Interviewer: The target is an AraC-type arabinose-binding/dimerisation domain-containing protein from an Alphaproteobacteria bacterium: MERAAFEARVREQGFDEIVERAMPANEVNAMHAHDFDAQILIVAGQMTMRREFGEHVFHTGEICEITAGTLHEERAGPLGATYVAGRRRRIMAAQ

The starting binder is an antibody Fv, numbered sequentially along each chain: VH: EVKLHQSGAELVNPGASVKISCKAPGYHFKLTLMEWVKQRPGHGLEWIGEIFPGKGLVNYNEKFKDKATFTADTSSNTAYMQLSSLTSDDSAVYYCAKLQAGYWGQGTTVTVSS VL: DIELTQSPSSMYASLGERVTITCKASQDIGFYLNWFQQKPGKSPKTLISHASNLHDGVPSRFSGSGSGQDYSLIISSLEFEDMGIYYCLQYFIIPETFGGGTKLELK

This is the structural model for those sequences.
Amino acid sequence: MERAAFEARVREQGFDEIVERAMPANEVNAMHAHDFDAQILIVAGQMTMRREFGEHVFHTGEICEITAGTLHEERAGPLGATYVAGRRRRIMAAQ
Amino acid sequence: EVKLHQSGAELVNPGASVKISCKAPGYHFKLTLMEWVKQRPGHGLEWIGEIFPGKGLVNYNEKFKDKATFTADTSSNTAYMQLSSLTSDDSAVYYCAKLQAGYWGQGTTVTVSS
Amino acid sequence: DIELTQSPSSMYASLGERVTITCKASQDIGFYLNWFQQKPGKSPKTLISHASNLHDGVPSRFSGSGSGQDYSLIISSLEFEDMGIYYCLQYFIIPETFGGGTKLELK
């Protein structure tokens, strides 16, 4: 998917916060979780996403989803990875 | 290996309340969410809602907002669901789960006596 | 709420047969779809997330496809241990909702 089309689509779906990240070759963003939902388009290189259920590689033009509260680790490929993420908060009630 | 361990089966009277526990060993309890699912014989699966234990935040399926109450104790890595004003329609197996991680509790059978 | 319609509701299949189970969403849910297997007396076991991402330890004969509103779970060559009930789940919008299930039985 092209970047502009991805951004338009995820904004329509309520993912209003758009961020870009570039990871150097083989860089690892260690296991973590967010309190927001995200859709991630790979715009250059490739990224390996490791979640508790398994490891999956995402190439340029592919989209990965991560839901709030899901543990994940990102690993950039041998030529690095650049991605664009759309973020959306879940609606949550206080106790 | 991460395993979710639920409290045992309950036989209860109509109008009573029951509290189901779900212990999630590991350091990730505060960072992730816990979800609750109802399964009635022959009726499939229903999502009751979720809790973020570290944030104390909850989301309920509207169908269950007056039935279920979620709490958590982060010091013991235990999530709880209380079901109130029990009727025969509440007789089911209840699961805690980390659905996106693929972890399910063993289930807790609640039987509301007629 | 988003409705998920599974087809068929039940089916018989032979060992070694290719099996396809479908799930149709009432609206676009993108890749926000899981597949589960449940055997009698057991908790559900997650097979697939992200519509097509196979969970570790799930046999490679299982695969998922689809996006938008139409999804399929495929078993390329059926084995005895694959008997049970299969469910889809959407997690795009709260409340999350399950399909009605597909019971798979040996012919």

What does the site look like?

Designer: Every structure here, and every gain, loss or lack of change, is a computational estimate rather than a measurement. The heavy chain covers target Ala68, Gly69 and Leu71 and reaches Asp35, Glu52 and Met92. The light chain lies against target Gln13, Phe15, Phe53 and the strand from Ile63 to Glu65. Both chains offer glutamates to target Arg90.

Interviewer: What happens with heavy-chain Leu57His and Val58Ile together?

Designer: Leu57 rests against target Met92, which Val58 only grazes. Predicted binding is weaker. Neither replacement keeps a steady target contact, so lost hydrophobic packing may be the cost, though the edits cannot be separated.

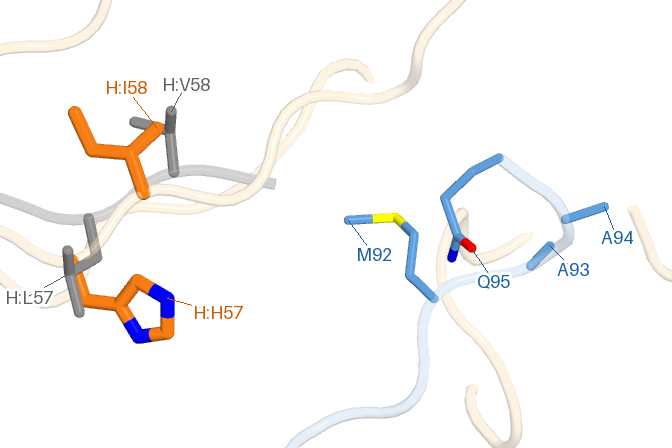
Heavy-chain Leu57His and Val58Ile near target Met92 to Gln95, with old side chains gray, new ones orange and target residues blue. These views use one predicted model apiece and draw its polar contacts as dashes; the description keeps to bonds found in a majority of the models.

Interviewer: And light-chain Phe92Trp?

Designer: Phe92 sits against target Gln13 and Phe15, and its backbone hydrogen-bonds to Arg88. The edit is expected to hurt. Tryptophan keeps those contacts and adds packing against Arg88, but light-chain Asp28 loses its salt bridge to target Arg9. The larger ring may displace its neighbours.

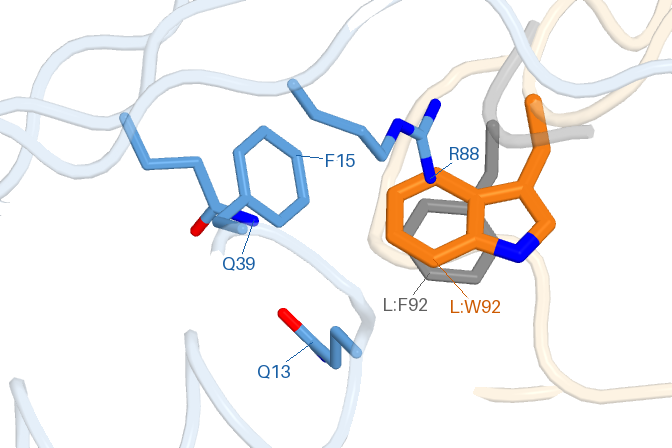
Light-chain Phe92Trp with target Gln13, Phe15 and Arg88.

Interviewer: How about heavy-chain Lys55Thr with light-chain His55Asn and Asp56Glu?

Designer: The lysine touches target Asp35. The histidine and aspartate meet target Phe53, the aspartate also through a hydrogen bond between backbones. This candidate is expected to be a much weaker binder. Threonine finds no steady partner and the other replacements only skim Phe53, suggesting that both patches loosen.

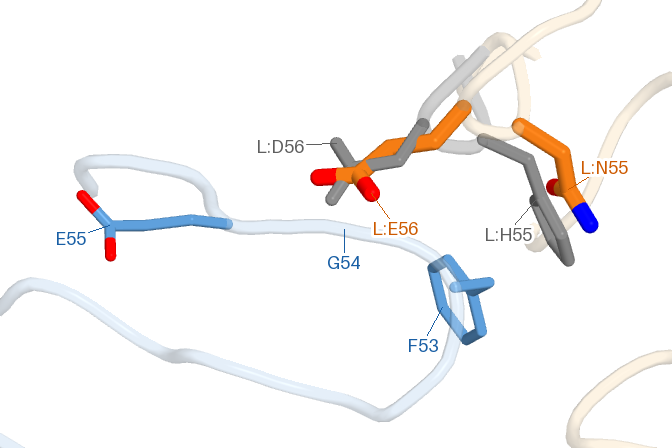
Light-chain His55Asn and Asp56Glu beside target Phe53, Gly54 and Glu55.

Interviewer: What does heavy-chain Tyr103Trp do?

Designer: Tyr103, in CDR-H3, leans on target Glu52. The edit is predicted to be advantageous and enters the parent sequence, the design on which edits are made. Tryptophan keeps that contact, while heavy-chain Leu33 gains target Ala68 and Arg90, and heavy-chain Phe52 trades target Arg90 for Asp35. The broader ring may seat the heavy chain better.

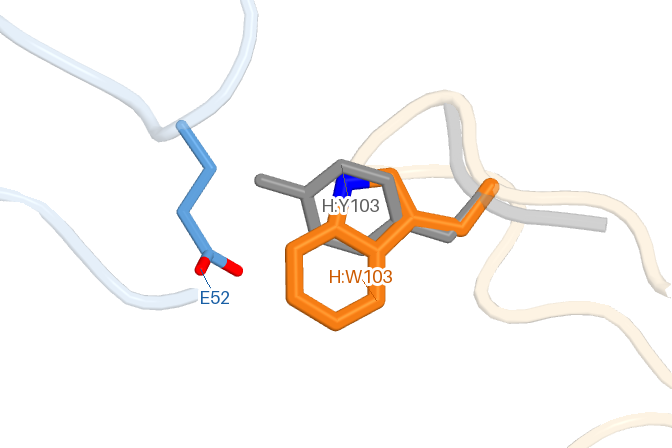
Heavy-chain Tyr103Trp beside target Glu52.

Interviewer: What about light-chain Asp56Phe?

Designer: Asp56 has both packing and a backbone hydrogen bond with target Phe53. The edit is predicted to be damaging. The bond survives, but the packing goes, as does the bond from light-chain Leu54 to target His56. A bulky ring probably fits poorly against this loop.

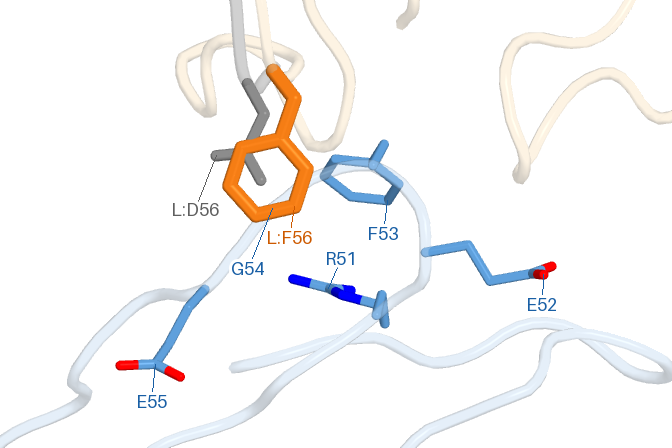
Light-chain Asp56Phe alongside target Arg51 to Glu55.

Interviewer: And heavy-chain Leu33Ile?

Designer: Leu33 contacts target Ala68, Gly69 and Arg90. The edit is predicted to be tolerated, with no clear gain, so leucine stays. Isoleucine touches the same residues, presumably because its size and hydrophobicity are so similar.

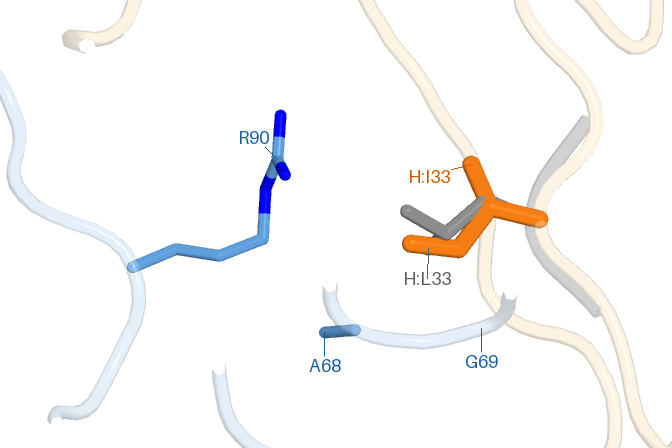
Heavy-chain Leu33Ile with target Ala68, Gly69 and Arg90.

Interviewer: How does heavy-chain His28Phe fare with light-chain Phe92Asp and Ile94Asn?

Designer: His28 touches target Leu71 and hydrogen-bonds to Glu52. Phe92 covers target Gln13 and Phe15, and Ile94 lies against target Arg90. Predicted binding is far weaker. The new phenylalanine touches target Met31 and Leu71 without the hydrogen bond. Aspartate forms a salt bridge with target Arg88 but loses the ring's packing, and asparagine has no steady contact. Lost nonpolar contact may outweigh the new charge pair.

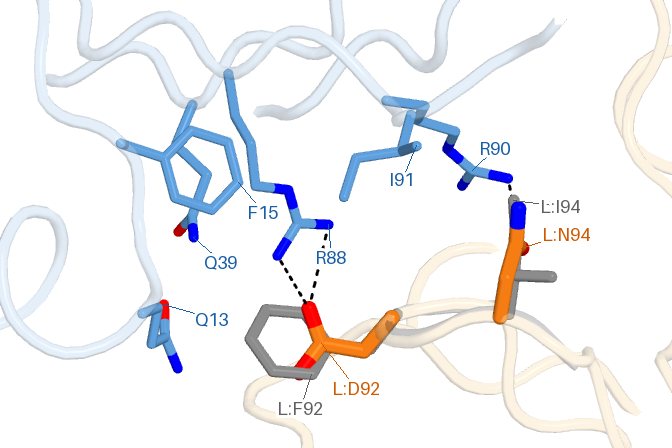
Light-chain Phe92Asp and Ile94Asn near target Gln13, Phe15, Arg88 and Arg90.

Interviewer: What about heavy-chain Lys55Leu?

Designer: Lys55 lies against target Asp35. This candidate is expected to be a weaker binder. Leucine hardly reaches the aspartate. Like the earlier threonine, it is shorter than lysine and uncharged, which probably suits an acidic partner less well.

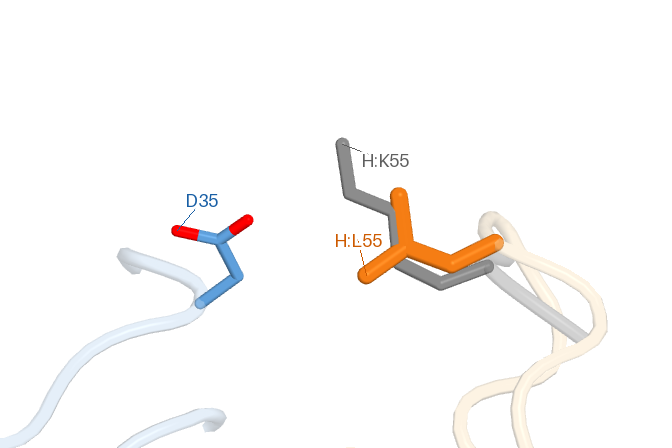
Heavy-chain Lys55Leu beside target Asp35.

Interviewer: And heavy-chain Leu33Val and Asn59Leu with light-chain Phe92Tyr?

Designer: Leu33 meets target Ala68, Gly69 and Arg90, Asn59 brushes target Arg90 and Ile91, and Phe92 rests on target Gln13 and Phe15. The combination is expected to hurt. Valine keeps only Gly69, adding a backbone hydrogen bond there, and leucine grazes target Met92. Tyrosine shifts its packing from Phe15 to target Arg88. Reduced hydrophobic coverage is a plausible cause, but no edit is isolated.

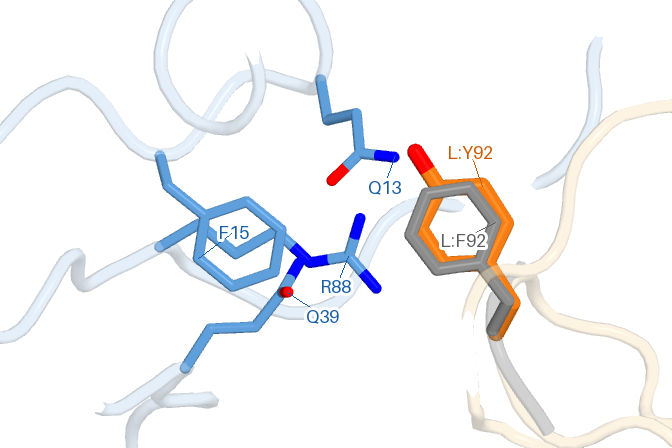
Light-chain Phe92Tyr with target Gln13, Phe15 and Arg88.

Interviewer: What happens with light-chain His50Asn?

Designer: His50 contacts target Phe58, Cys64 and Glu65 and hydrogen-bonds to the backbone of Ile63 and Glu65. Predicted binding is about the same, and the parent sequence stays. Asparagine keeps the Glu65 packing and hydrogen-bonds to target Arg51 and Glu65, which may offset what is lost.

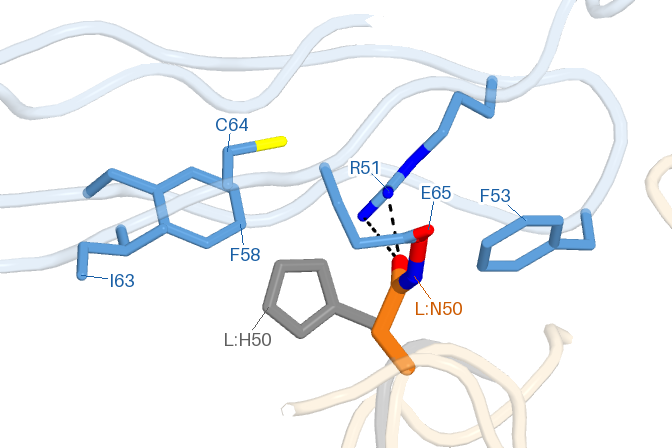
Light-chain His50Asn among target Arg51, Phe58 and Ile63 to Glu65.

Interviewer: And heavy-chain Thr32Asp?

Designer: Thr32 sits against target Gly69 and Leu71. The edit is predicted to be damaging. Aspartate keeps Leu71, loses Gly69 and brings a negative charge close to target Glu52, so repulsion is a likely contributor.

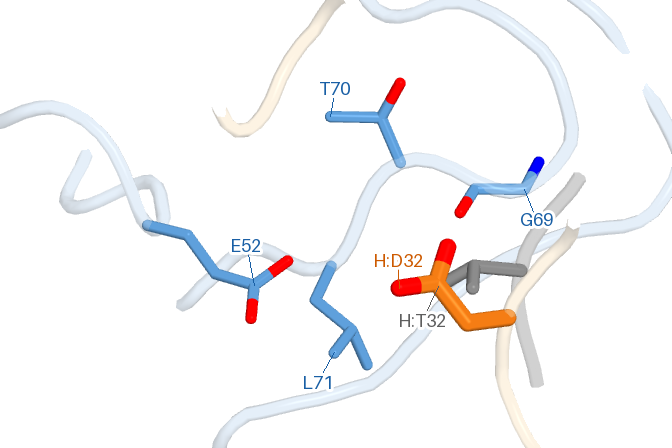
Heavy-chain Thr32Asp near target Glu52, Gly69 and Leu71.

Interviewer: How about heavy-chain His28Lys with light-chain His50Met?

Designer: The heavy-chain histidine engages target Glu52 and Leu71, and the light-chain one target Phe58 and Ile63 to Glu65. This candidate is expected to be a stronger binder and becomes the parent sequence. Both replacements keep the packing while giving up the histidines' hydrogen bonds. Flexible methionine may suit target Phe58 and Cys64, and lysine may suit the nearby acidic Glu52, but either edit could carry the gain.

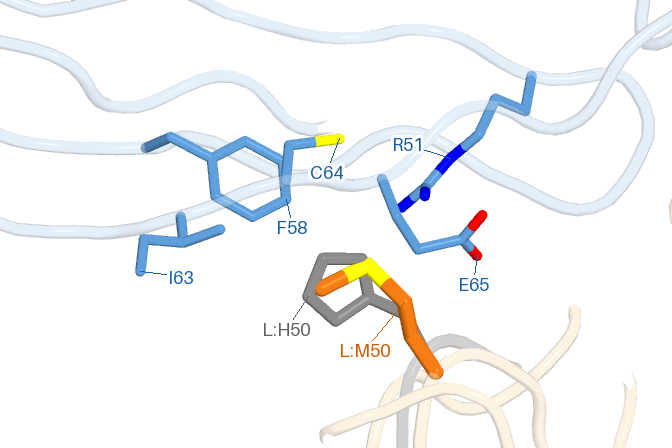
Light-chain His50Met with target Phe58, Cys64 and Glu65.

Interviewer: What about heavy-chain Leu33Phe with light-chain Tyr91His?

Designer: Leu33 now touches just target Ala68. Tyr91 lies against target Glu65 and Thr67, hydrogen-bonding to the glutamate. Predicted binding is much weaker. Phenylalanine adds target Gly69 and Arg90, while histidine bonds to Thr67 and lets go of Glu65. Losing Glu65 may be the main cost, though crowding by phenylalanine is also possible.

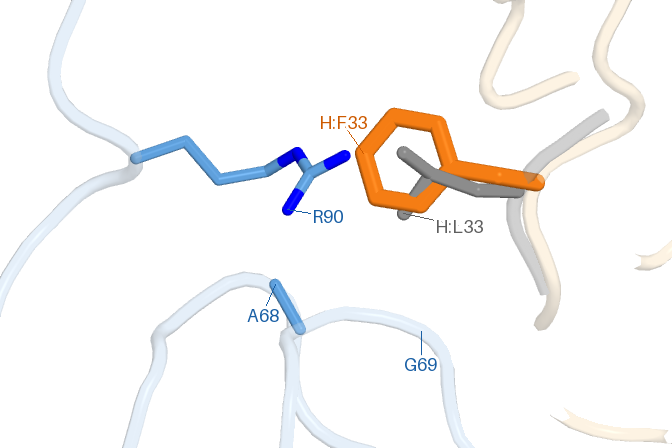
Heavy-chain Leu33Phe with target Ala68, Gly69 and Arg90.

Interviewer: And heavy-chain Leu33Ile with light-chain Tyr91Asn?

Designer: Again, the leucine starts on target Ala68 and the tyrosine on target Glu65 and Thr67. The pair is expected to hurt badly. Isoleucine covers target Ala68 and Gly69, but asparagine loses Glu65 and only brushes target Thr67 and Arg90. Since Leu33Ile alone is tolerated in an earlier parent sequence, removing the tyrosine is the likely cause.

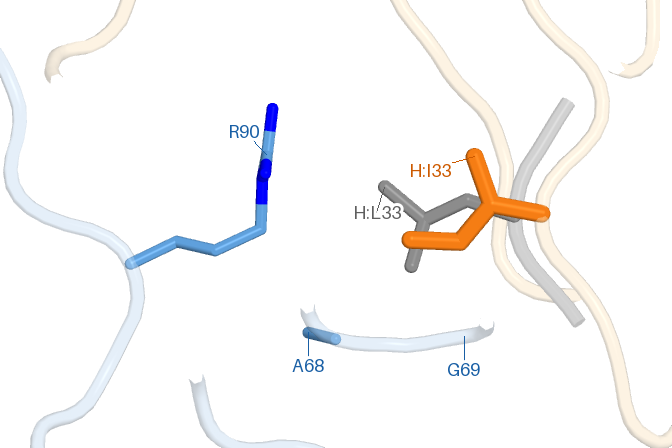
Heavy-chain Leu33Ile beside target Ala68, Gly69 and Arg90.

Interviewer: What does heavy-chain Thr32Gly do?

Designer: Thr32 still rests on target Gly69 and Leu71. The edit is predicted to be severely damaging. Glycine retains only a faint Gly69 contact, and heavy-chain Trp103 loses target Glu52. Together with the aspartate result, this suggests that a compact, neutral side chain fills this space and steadies the loop.

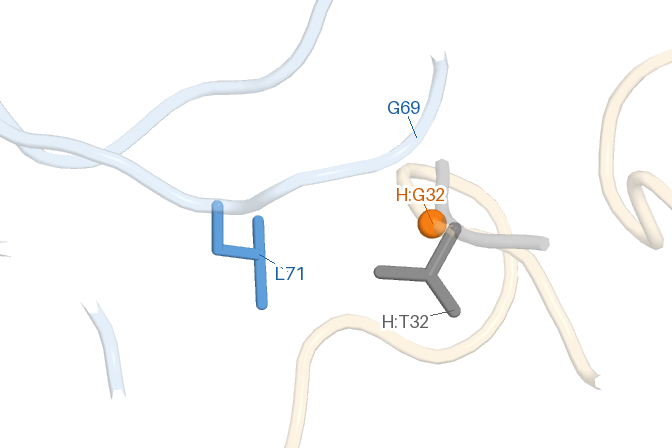
Heavy-chain Thr32Gly near target Gly69 and Leu71.

Interviewer: How about light-chain Asp28Tyr and Leu54Trp?

Designer: Asp28 forms a salt bridge with target Arg9, while Leu54 skims target Phe53 and His56. Predicted binding is weaker. Tyrosine touches and hydrogen-bonds to target Gln13, and the tryptophan's backbone bonds to His56. These contacts may not repay the lost salt bridge.

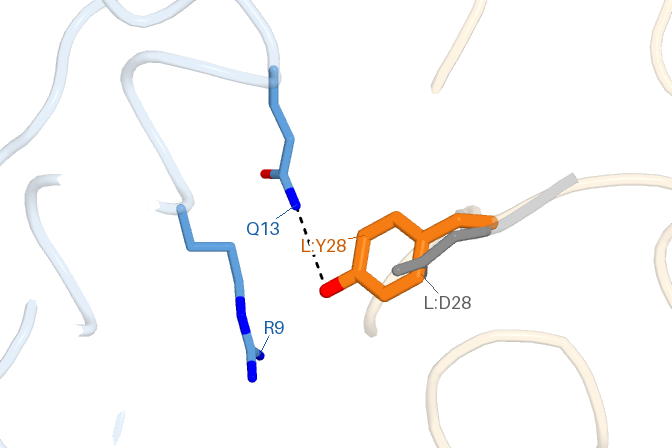
Light-chain Asp28Tyr with target Arg9 and Gln13.

Interviewer: And heavy-chain Asn59Gln with light-chain Tyr32His and Ile94Glu?

Designer: Asn59 grazes target Arg90, and Ile94 rests against it. Tyr32 contacts target Gln39, Glu65 and Thr67, hydrogen-bonding to Gln39. The combination is expected to help, and it becomes the parent sequence. Glutamine reaches target Met92, and histidine still touches Gln39 and Glu65. Glutamate keeps the Arg90 packing and adds a salt bridge, despite lying near acidic target Asp37. That pairing may contribute, but the credit cannot be divided among the edits.

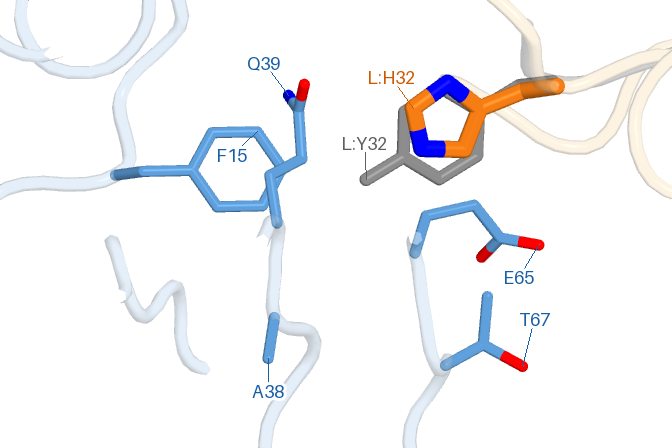
Light-chain Tyr32His among target Gln39, Glu65 and Thr67.

Interviewer: Which candidate is best overall?

Designer: That one, with predicted binding far stronger than at the start and a confidently modelled interface. It carries heavy-chain His28Lys, Asn59Gln and Tyr103Trp, plus light-chain Tyr32His, His50Met and Ile94Glu.

Its sequence is: VH: EVKLHQSGAELVNPGASVKISCKAPGYKFKLTLMEWVKQRPGHGLEWIGEIFPGKGLVQYNEKFKDKATFTADTSSNTAYMQLSSLTSDDSAVYYCAKLQAGWWGQGTTVTVSS VL: DIELTQSPSSMYASLGERVTITCKASQDIGFHLNWFQQKPGKSPKTLISMASNLHDGVPSRFSGSGSGQDYSLIISSLEFEDMGIYYCLQYFIEPETFGGGTKLELK

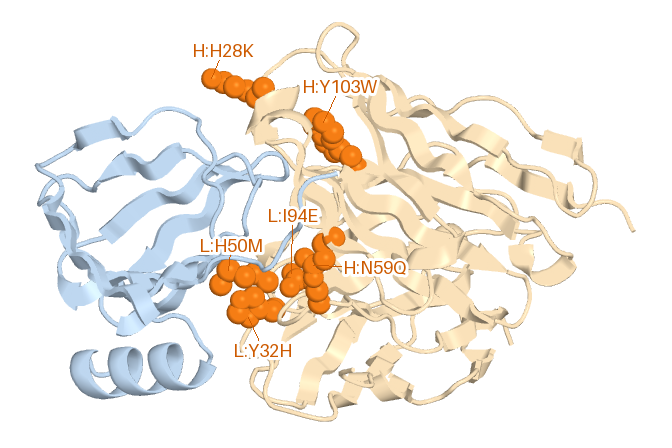
The whole final complex, with the target pale blue, the binder pale orange and side chains that differ from the start as orange spheres.

Interviewer: So what does this target want from a binder?

Designer: The predictions favor complementary charges: heavy-chain Glu50 and light-chain Glu94 at target Arg90, light-chain Asp28 at target Arg9, and heavy-chain Lys55 at target Asp35.

They also favor well-fitted side chains. Single edits support the broad ring of heavy-chain Trp103 against target Glu52, compact heavy-chain Thr32 against target Gly69 and Leu71, light-chain Phe92 by target Gln13, and small light-chain Asp56 at target Phe53. Combined edits point to light-chain Tyr91, which offers both a ring and a hydrogen bond to target Glu65, and less certainly to nonpolar light-chain Met50 near target Phe58.

They argue against acid or glycine at heavy-chain position 32, shorter uncharged residues at heavy-chain 55, extra bulk at light-chain 56 or 92, and probably smaller residues at light-chain 91.